Designing a minibinder for a Poribacteria carbohydrate-binding domain-containing protein

How does a small helical protein grip a surface where aromatic rings, charged side chains and exposed loop backbone lie side by side? Burying the rings is favorable, but each polar group stripped of water needs a new partner. That is the problem posed by our target, a carbohydrate-binding domain-containing protein from a Poribacteria bacterium. Every structure and outcome here is predicted by computer, not measured in an experiment.

The target sequence: MFMCVVSISFAGTWRDDFEDKDTKEWEIFNLNRQVEKWWINDDEAVGEIFEPGFWSLWMTGENNWQFYSVRCVVKLIDEKNDPPYFGLTLHDRGEEGGRYVFYVDYLRGFAVIEKWVANGGSVRQNFVAEKDVWYELNASVQLDPLDEELAVLEFSIKNADRKDGNPLVTLTAQDTDPIDKGQVSLAISNARVRYDNVEISGTNIPNGGPGKPFPVKPHAKLATSWGSIKKY

The starting binder, 78 residues long: MSYEEFKKRSAAEQLRVLQEKAKELEDEEPSFTERQKKALESLEAFAKTIAKFEDEKELERFFQSNPGHVEYFLEIFE

Predicted starting complex, target first:
């Protein structure tokens, strides 16, 4: 007897807005044998590494996640040693090694896409970040729809306070030998950095995470007006 | 040394290059800008820390994962 199973596949969304104070979904991946700190403060993730200031990765997700986008907001608070970096890793293989990194080189003034493998490479564009400014990062790894061996990487940065504004910088890259799956991390070097509103989306991403959907302020102005009226 | 030349070397040689560069730069430190002095401190800490890695494969993985740090250290003193 054959049963016909119809499976419906749709994009899922995993979120963390760091409001529940529970960090069990995140683990430090000790890539560089250093002492590093990641914690929650005022409903934001905070990462800190100064000396030695190698890359520090705070990792979530599953090893089998593939072809997804990550959005978050990020703010550089302090730099101490050189060079300070902040960004994201996608398709991070963890202990097996290899990852794509989407980051800001604060000191030299670049936005960068970089592949950490033997003979890895990078692309970069000019971008000068400011301390104490919230930026929205968008990073993705997708397959080319016409070539299953070709990954397309995208990275864009915009001012987080201008939701309708154009990106300040957009980069793309192609990889003919793709890293095909892996986890997500928040990534810093030689800095203290704040992150918020992490959203991971993709066909193979489960709905979940401890965060709620990005707060839509559908009635922010009306709610303020209605709040004043409620005194009636 | 250019970063492209650096990349071609073994991980053990890469470590040695950075250690030797840090030592050579100490004699030039009095003439450095404040940024270069800060970068030299960072380079010294970088080289000292990676010398503690247990094996060649771990060191190779480290250099694959920190290309921006190396590139910066090779450039800032030029």
């Amino acid at each position: 007897m054959f049963m016909c199973v119809v499976s419906i596949s749709f994009a899922g969304t995993w979120r963390d807005d760091f409001e529940d104070k529970d960090t069990k979904e995140w683990e430090i991946f000790n890539l560089n044998r250093q002492v590093e700190k990641w914690w929650i403060n005022d409903d934001e993730a905070v990462g800190e590494i100064f000396e030695p200031g190698f890359w520090s990765l705070w990792m979530t997700g599953e090893n089998n996640w593939q072809f997804y986008s990550v959005r978050c907001v990020v703010k550089l608070i302090d730099e101490k040693n050189d060079p300070p970096y902040f960004g994201l890793t996608l398709h991070d293989r963890g202990e097996e090694g290899g990852r794509y990194v989407f980051y800001v080189d604060y000191l030299r003034g670049f936005a960068v896409i970089e592949k950490w493998v033997a003979n890895g490479g990078s692309v970069r564009q000019n971008f000068v970040a400011e301390k104490d400014v919230w930026y929205e990062l968008n990073a993705s790894v997708q397959l080319d729809p016409l070539d299953e061996e070709l990954a397309v990487l995208e990275f864009s940065i915009k001012n987080a306070d201008r939701k309708d504004g154009n990106p300040l910088v957009t980069l793309t890259a192609q990889d003919t030998d793709p890293i095909d799956k892996g986890q997500v991390s928040l990534a810093i070097s030689n800095a203290r950095v704040r992150y918020d509103n992490v959203e991971i989306s993709g066909t193979n991403i489960p709905n979940g995470g401890p965060g709620k959907p990005f707060p839509v302020k559908p009635h922010a102005k009306l709610a303020t007006s209605w709040g004043s009226i409620k005194k009636y | 040394m250019s970063y492209e030349e650096f990349k071609k070397r073994s991980a053990a040689e890469q470590l040695r290059v950075l250690q030797e560069k840090a030592k050579e730069l100490e004699d030039e430190e009095p003439s450095f800008t404040e940024r270069q002095k800060k970068a030299l401190e960072s380079l010294e800490a970088f080289a000292k820390t990676i010398a503690k890695f247990e094996d060649e494969k771990e060191l190779e993985r480290f250099f694959q994962s920190n290309p921006g740090h190396v590139e910066y250290f090779l450039e800032i003193f030029e």

At each step we compare a variant with the parent sequence, the best design so far.

We begin with Lys38Asp/Phe53Tyr. Lys38, on binder helix 3, lies along the target's Lys80 and Asn81 and pairs with its Asp82, while the binder's loop residue Phe53 rests on target Arg33. The result is a predicted loss. Tyr53 hydrogen-bonds to target Asn32, but Asp38 hardly reaches Asp82. Putting an acid near an acid is a plausible cause, though the substitutions are not separated.

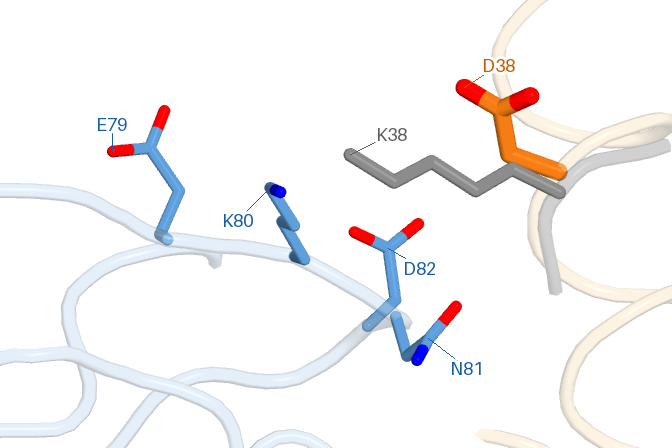
Lys38Asp beside target Lys80, Asn81 and Asp82, with the old side chain gray, the new one orange and target residues blue. The close-ups each come from a single predicted structure, whose polar contacts are dashed; the text counts only contacts that most of the models share.

Next is Tyr72Phe, on helix 4. The tyrosine sits against target Pro83, Leu107 and Arg108 and hydrogen-bonds to Asp82. This variant ranks lower. Phenylalanine keeps the packing but cannot make the bond, suggesting that the hydroxyl matters in this parent sequence.

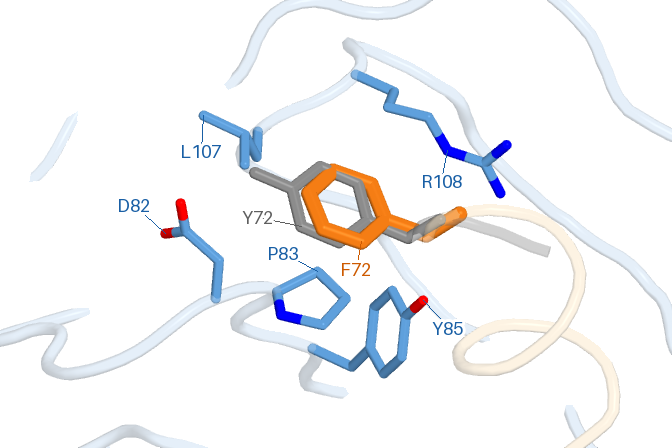
Tyr72Phe among target Asp82, Pro83, Leu107 and Arg108.

Glu58Lys reverses a charge on helix 4 that pairs with target Arg33. It is predicted to be harmless. The lysine finds no lasting partner, so that salt bridge appears dispensable.

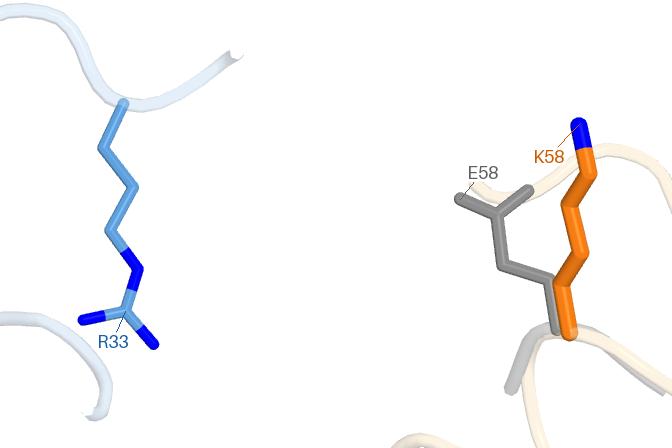
Glu58Lys near target Arg33.

Now take Arg35Met/Glu75Asp. Arg35, on helix 3, pairs with target Asp82 and touches Leu107; Glu75, on helix 4, pairs with target Arg108. The predicted loss is large. Asp75 keeps its salt bridge, but Met35 disengages, and binder Lys38 and Ser42 also let go of Asp82. Leaving that acid with fewer partners may be the cost, though the shorter Asp75 could contribute.

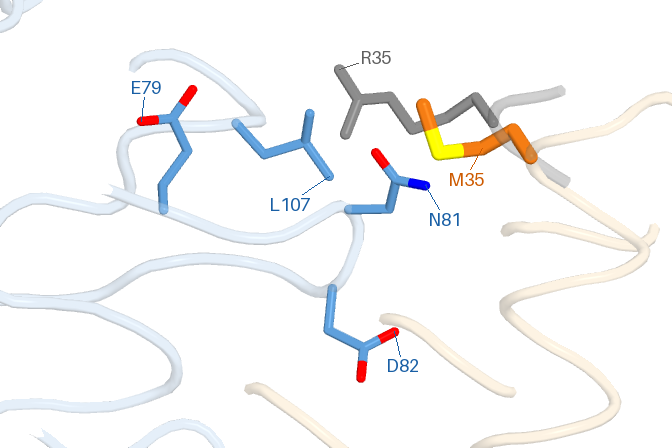
Arg35Met near target Asn81, Asp82 and Leu107.

Glu54Phe/Arg61His changes a binder loop residue with no stable contact and a helix 4 residue that grazes target Glu95. The pair ranks far lower. The new phenylalanine meets target Arg33, which binder Phe53 leaves, and His61 brushes target Gly97. Binder Gln64 and Asn66 lose contacts too, but these shifts do not clearly explain so large a drop.

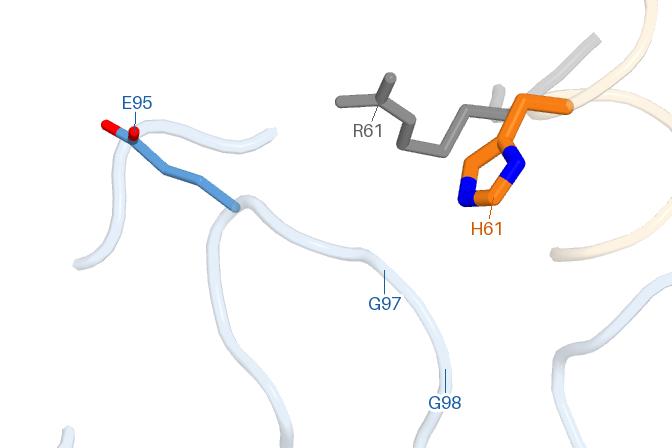
Arg61His near target Glu95, Gly97 and Gly98.

With His69Gln we move along helix 4. The histidine nestles against target Trp55, Pro83 and Tyr85 and hydrogen-bonds to Ser189 and the Gly53 backbone. The substitution is predicted to be harmful. Glutamine touches Gly53 and bonds to target Asn190 instead, while binder Arg35 and Lys38 lose their bridges to Asp82. It probably fills this pocket less well.

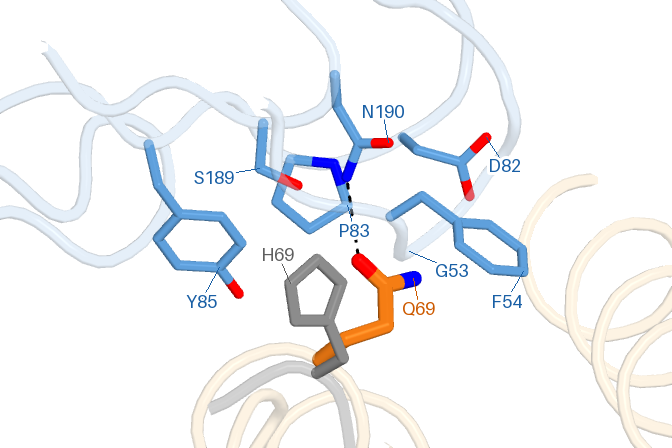
His69Gln among target Gly53, Pro83, Tyr85, Ser189 and Asn190.

In Lys7Ile/Ser65Asn, the helix 1 lysine bonds to the backbone of target Gly120, and the helix 4 serine touches target Leu31 and Trp116. The ranking hardly moves. Ile7 loses contact, while Asn65 keeps the serine's neighbors and adds a hydrogen bond to target Arg99. The effects may both be small, or they may cancel.

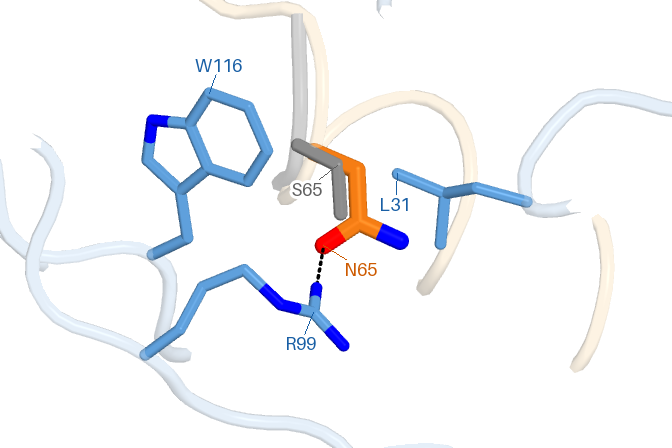
Ser65Asn with target Leu31, Arg99 and Trp116.

Glu58Pro/Arg61Lys revisits the bridge to target Arg33 and the glancing contact with target Glu95. It ranks about level with the parent sequence. Pro58 has no steady partner, and Lys61 bonds to the Glu95 backbone. Again, the Arg33 bridge seems optional.

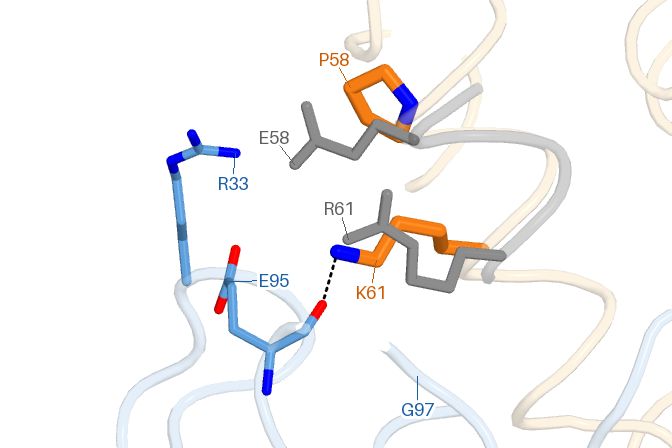
Glu58Pro and Arg61Lys with target Arg33, Glu95 and Gly97.

His69Arg returns to the histidine held between target Gly53, Trp55, Pro83, Tyr85 and Ser189. Here we see a predicted gain. Arginine gives up Trp55 but preserves the hydrogen bonds and adds one to the Pro83 backbone, while binder Ser65 now bonds to Trp55. A long side chain rich in hydrogen-bond donors probably suits the backbone carbonyls here. This variant becomes the parent sequence.

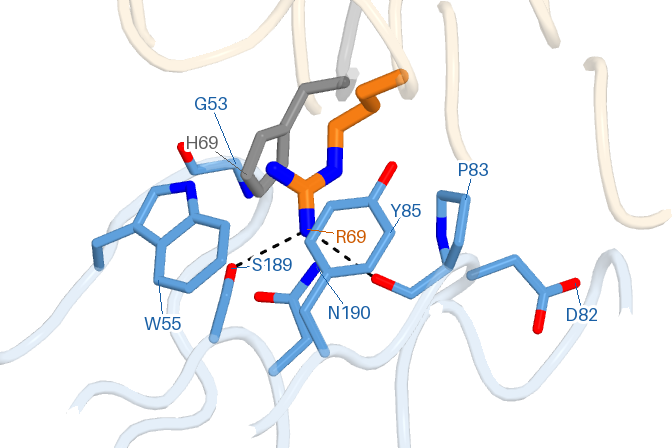
His69Arg among target Gly53, Trp55, Pro83, Tyr85 and Ser189.

Glu71Phe/Tyr72His alters neighbors on helix 4. The glutamate bridges target Arg108 and Arg124, and the tyrosine covers target Pro83, Leu107 and Arg108. The variant ranks far lower. No reliable binding arrangement emerges, so we can only infer that removing charge pairing while shrinking the adjacent ring is too costly.

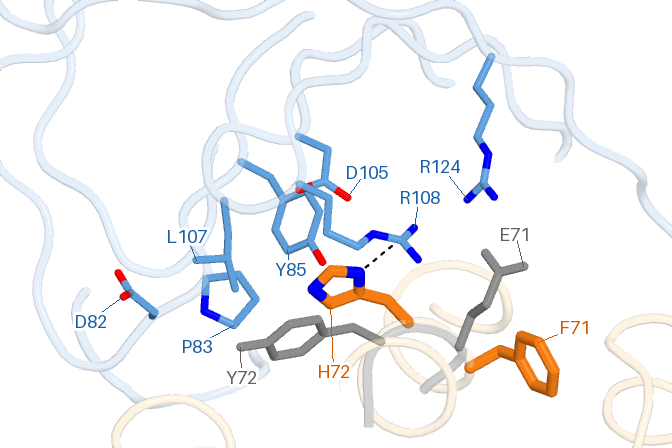
Glu71Phe and Tyr72His with target Pro83, Leu107, Arg108 and Arg124.

Arg69Ala/Tyr72Phe changes the arginine bonded to target Gly53, Pro83 and Ser189, along with that same tyrosine. This brings a large predicted loss. The binder cannot be placed with confidence. Alanine presumably leaves the pocket empty, though Tyr72Phe ranks lower alone in the starting design and may share the blame.

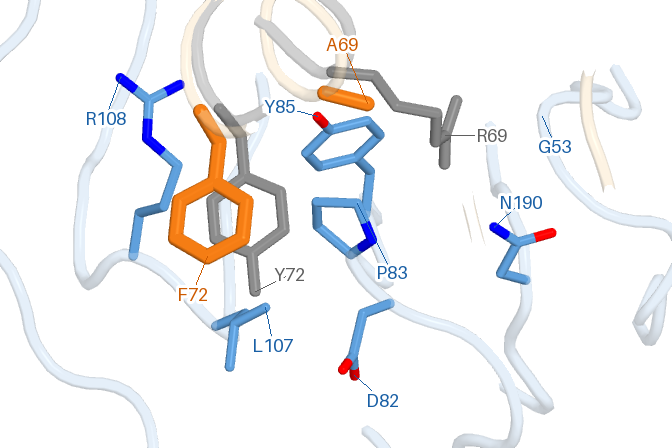
Arg69Ala/Tyr72Phe laid onto the earlier design's pose, with target Gly53, Pro83, Tyr85 and Arg108.

Phe46Tyr/Phe73Tyr adds hydroxyls to a helix 3 ring lying on target Gly53 and a helix 4 ring skimming target Asp82. It is predicted to be very harmful. Both tyrosines only graze the target, and binder Ala45, Phe62 and Asn66 lose contacts with target Pro52 and Gly53. Perhaps the hydroxyls disturb how the helices fit around this loop.

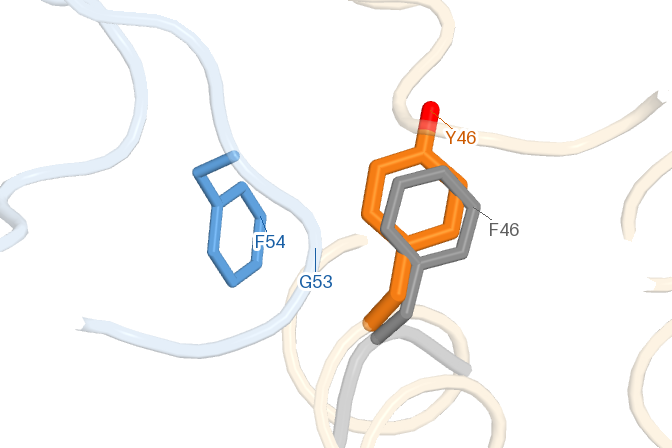
Phe46Tyr beside target Gly53 and Phe54, with the old binder laid onto the new pose.

Thr49Asn replaces a helix 3 residue that leans on target Phe54. The prediction is essentially unchanged. Asparagine keeps that contact and bonds to the target's Pro52 backbone, which may only repay the cost of taking its amide out of water.

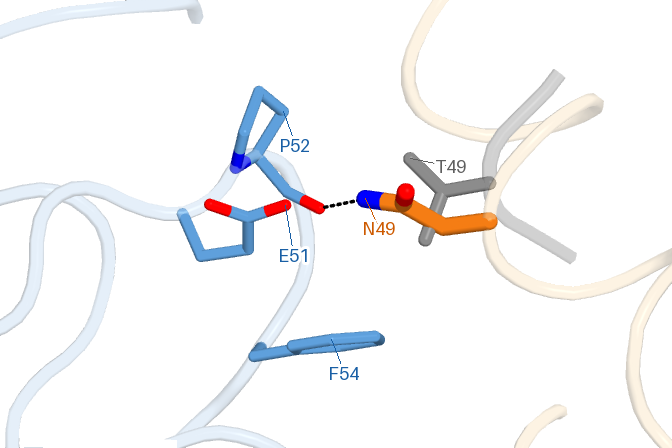
Thr49Asn with target Glu51, Pro52 and Phe54.

Now consider Gln64Ile/Pro67Ala, on helix 4, where the glutamine touches target Val117 and the proline touches target Glu114. The pair ranks higher. Ile64 lies against both Trp116 and Val117 of the target, Ala67 scarcely reaches Glu114, and binder Arg69 gains contact with target Asp82. Better nonpolar packing or a more regular helix without proline could be responsible. Both substitutions join Arg69 in the parent sequence.

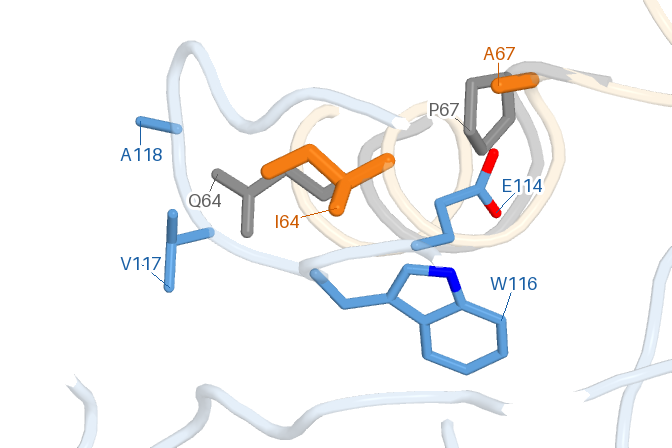
Gln64Ile and Pro67Ala with target Glu114, Trp116 and Val117.

Phe53Ala removes the binder loop ring that now rests on target Asn32. It is predicted to be harmless. Alanine makes no lasting contact, while binder Glu54 picks up target Arg33, so this edge seems adaptable. The parent sequence stays as it is.

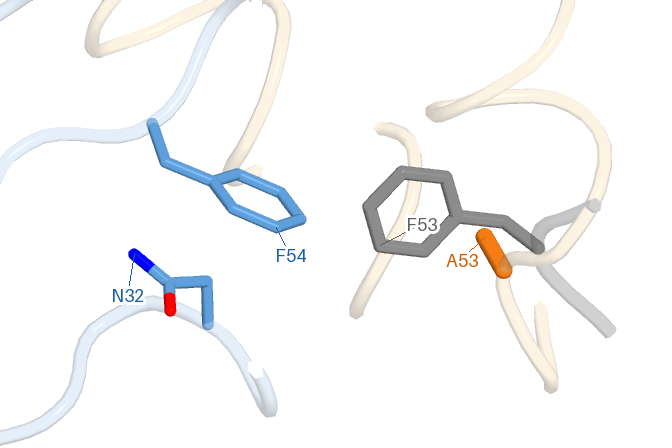
Phe53Ala near target Asn32 and Phe54.

Glu26His changes a helix 2 residue with no stable target contact. It ranks about the same. Histidine finds no partner either, as we might expect away from the interface.

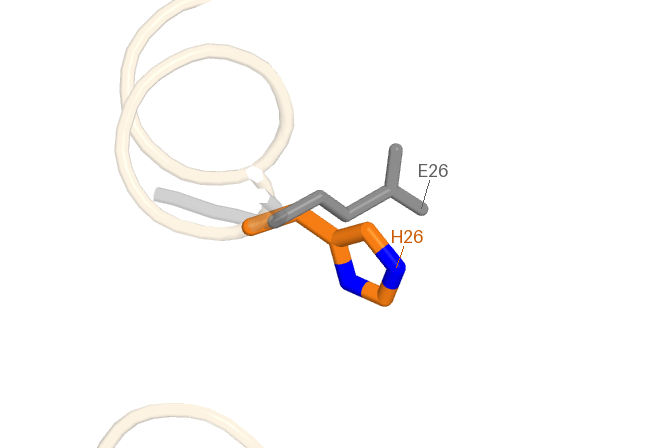
Glu26His, with no target residue close enough to draw.

Phe53Pro/Ile64Lys replaces the ring on target Asn32 and the isoleucine on target Trp116 and Val117. A large predicted loss follows. Pro53 disengages, Lys64 retains only Trp116, and the binder shifts, breaking a salt bridge between its Arg69 and target Asp82. Since alanine is tolerated at position 53, the likelier causes are a charge on the nonpolar patch or proline's constraint on the loop.

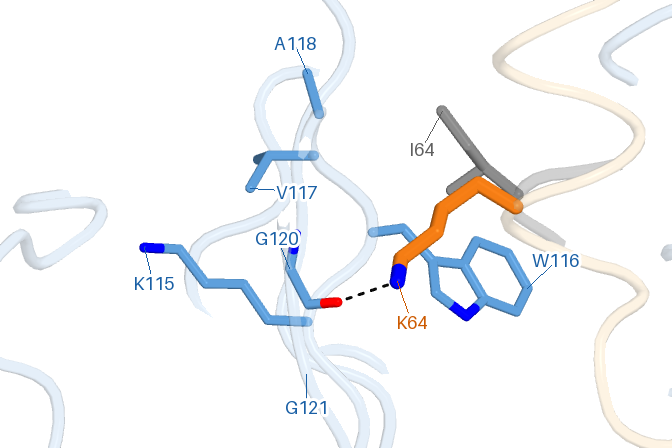
Ile64Lys near target Lys115, Trp116 and Val117.

Ile64Met changes only the residue covering target Trp116 and Val117. It ranks lower. Methionine touches the same partners, so the contacts do not explain the difference; the stiffer, branched isoleucine may simply fit better.

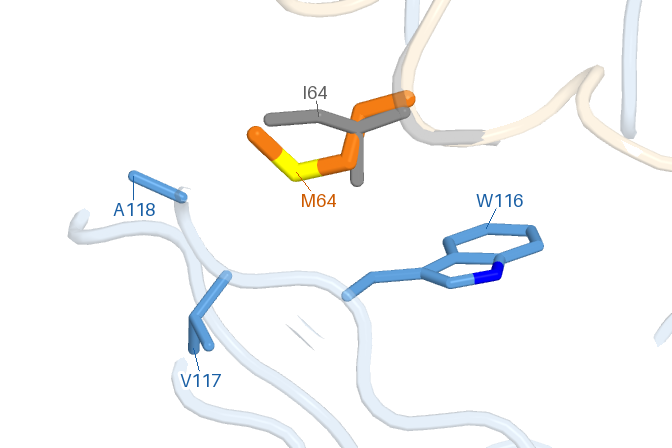
Ile64Met with target Trp116, Val117 and Ala118.

The best design overall carries Gln64Ile/Pro67Ala/His69Arg. It ranks higher than the start, and its interface is predicted with confidence.

Its sequence: MSYEEFKKRSAAEQLRVLQEKAKELEDEEPSFTERQKKALESLEAFAKTIAKFEDEKELERFFISNAGRVEYFLEIFE

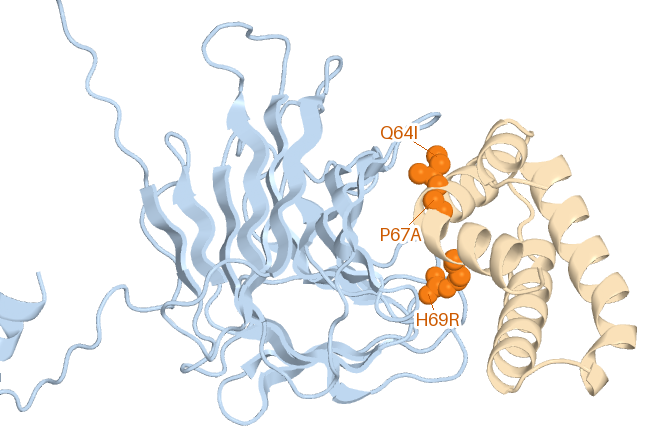
The whole final complex, with the target pale blue, the binder pale orange and the side chains that differ from the start as orange spheres.

So what does this target want? The predictions favor an interface carried mainly by binder helix 4. At position 69 they favor arginine, reaching the target's Gly53 and Pro83 backbone, Ser189 and Asp82. At position 64 they favor isoleucine over methionine against target Trp116 and Val117, with alanine at 67, whose own contribution is untested. They also support keeping tyrosine at 72 and, on the weaker evidence of paired substitutions, glutamates at 71 and 75 facing the target's arginines, basic residues at 35 and 38, and phenylalanines at 46 and 73.

Binder positions 26, 49, 53 and 58 tolerate the single substitutions tried. What the predictions appear to disfavor is a shorter side chain at 69, an acid facing target Asp82, a charge on the nonpolar patch, or extra hydroxyls beside target Gly53. An added hydrogen bond at the edge is not, by itself, enough for a predicted gain.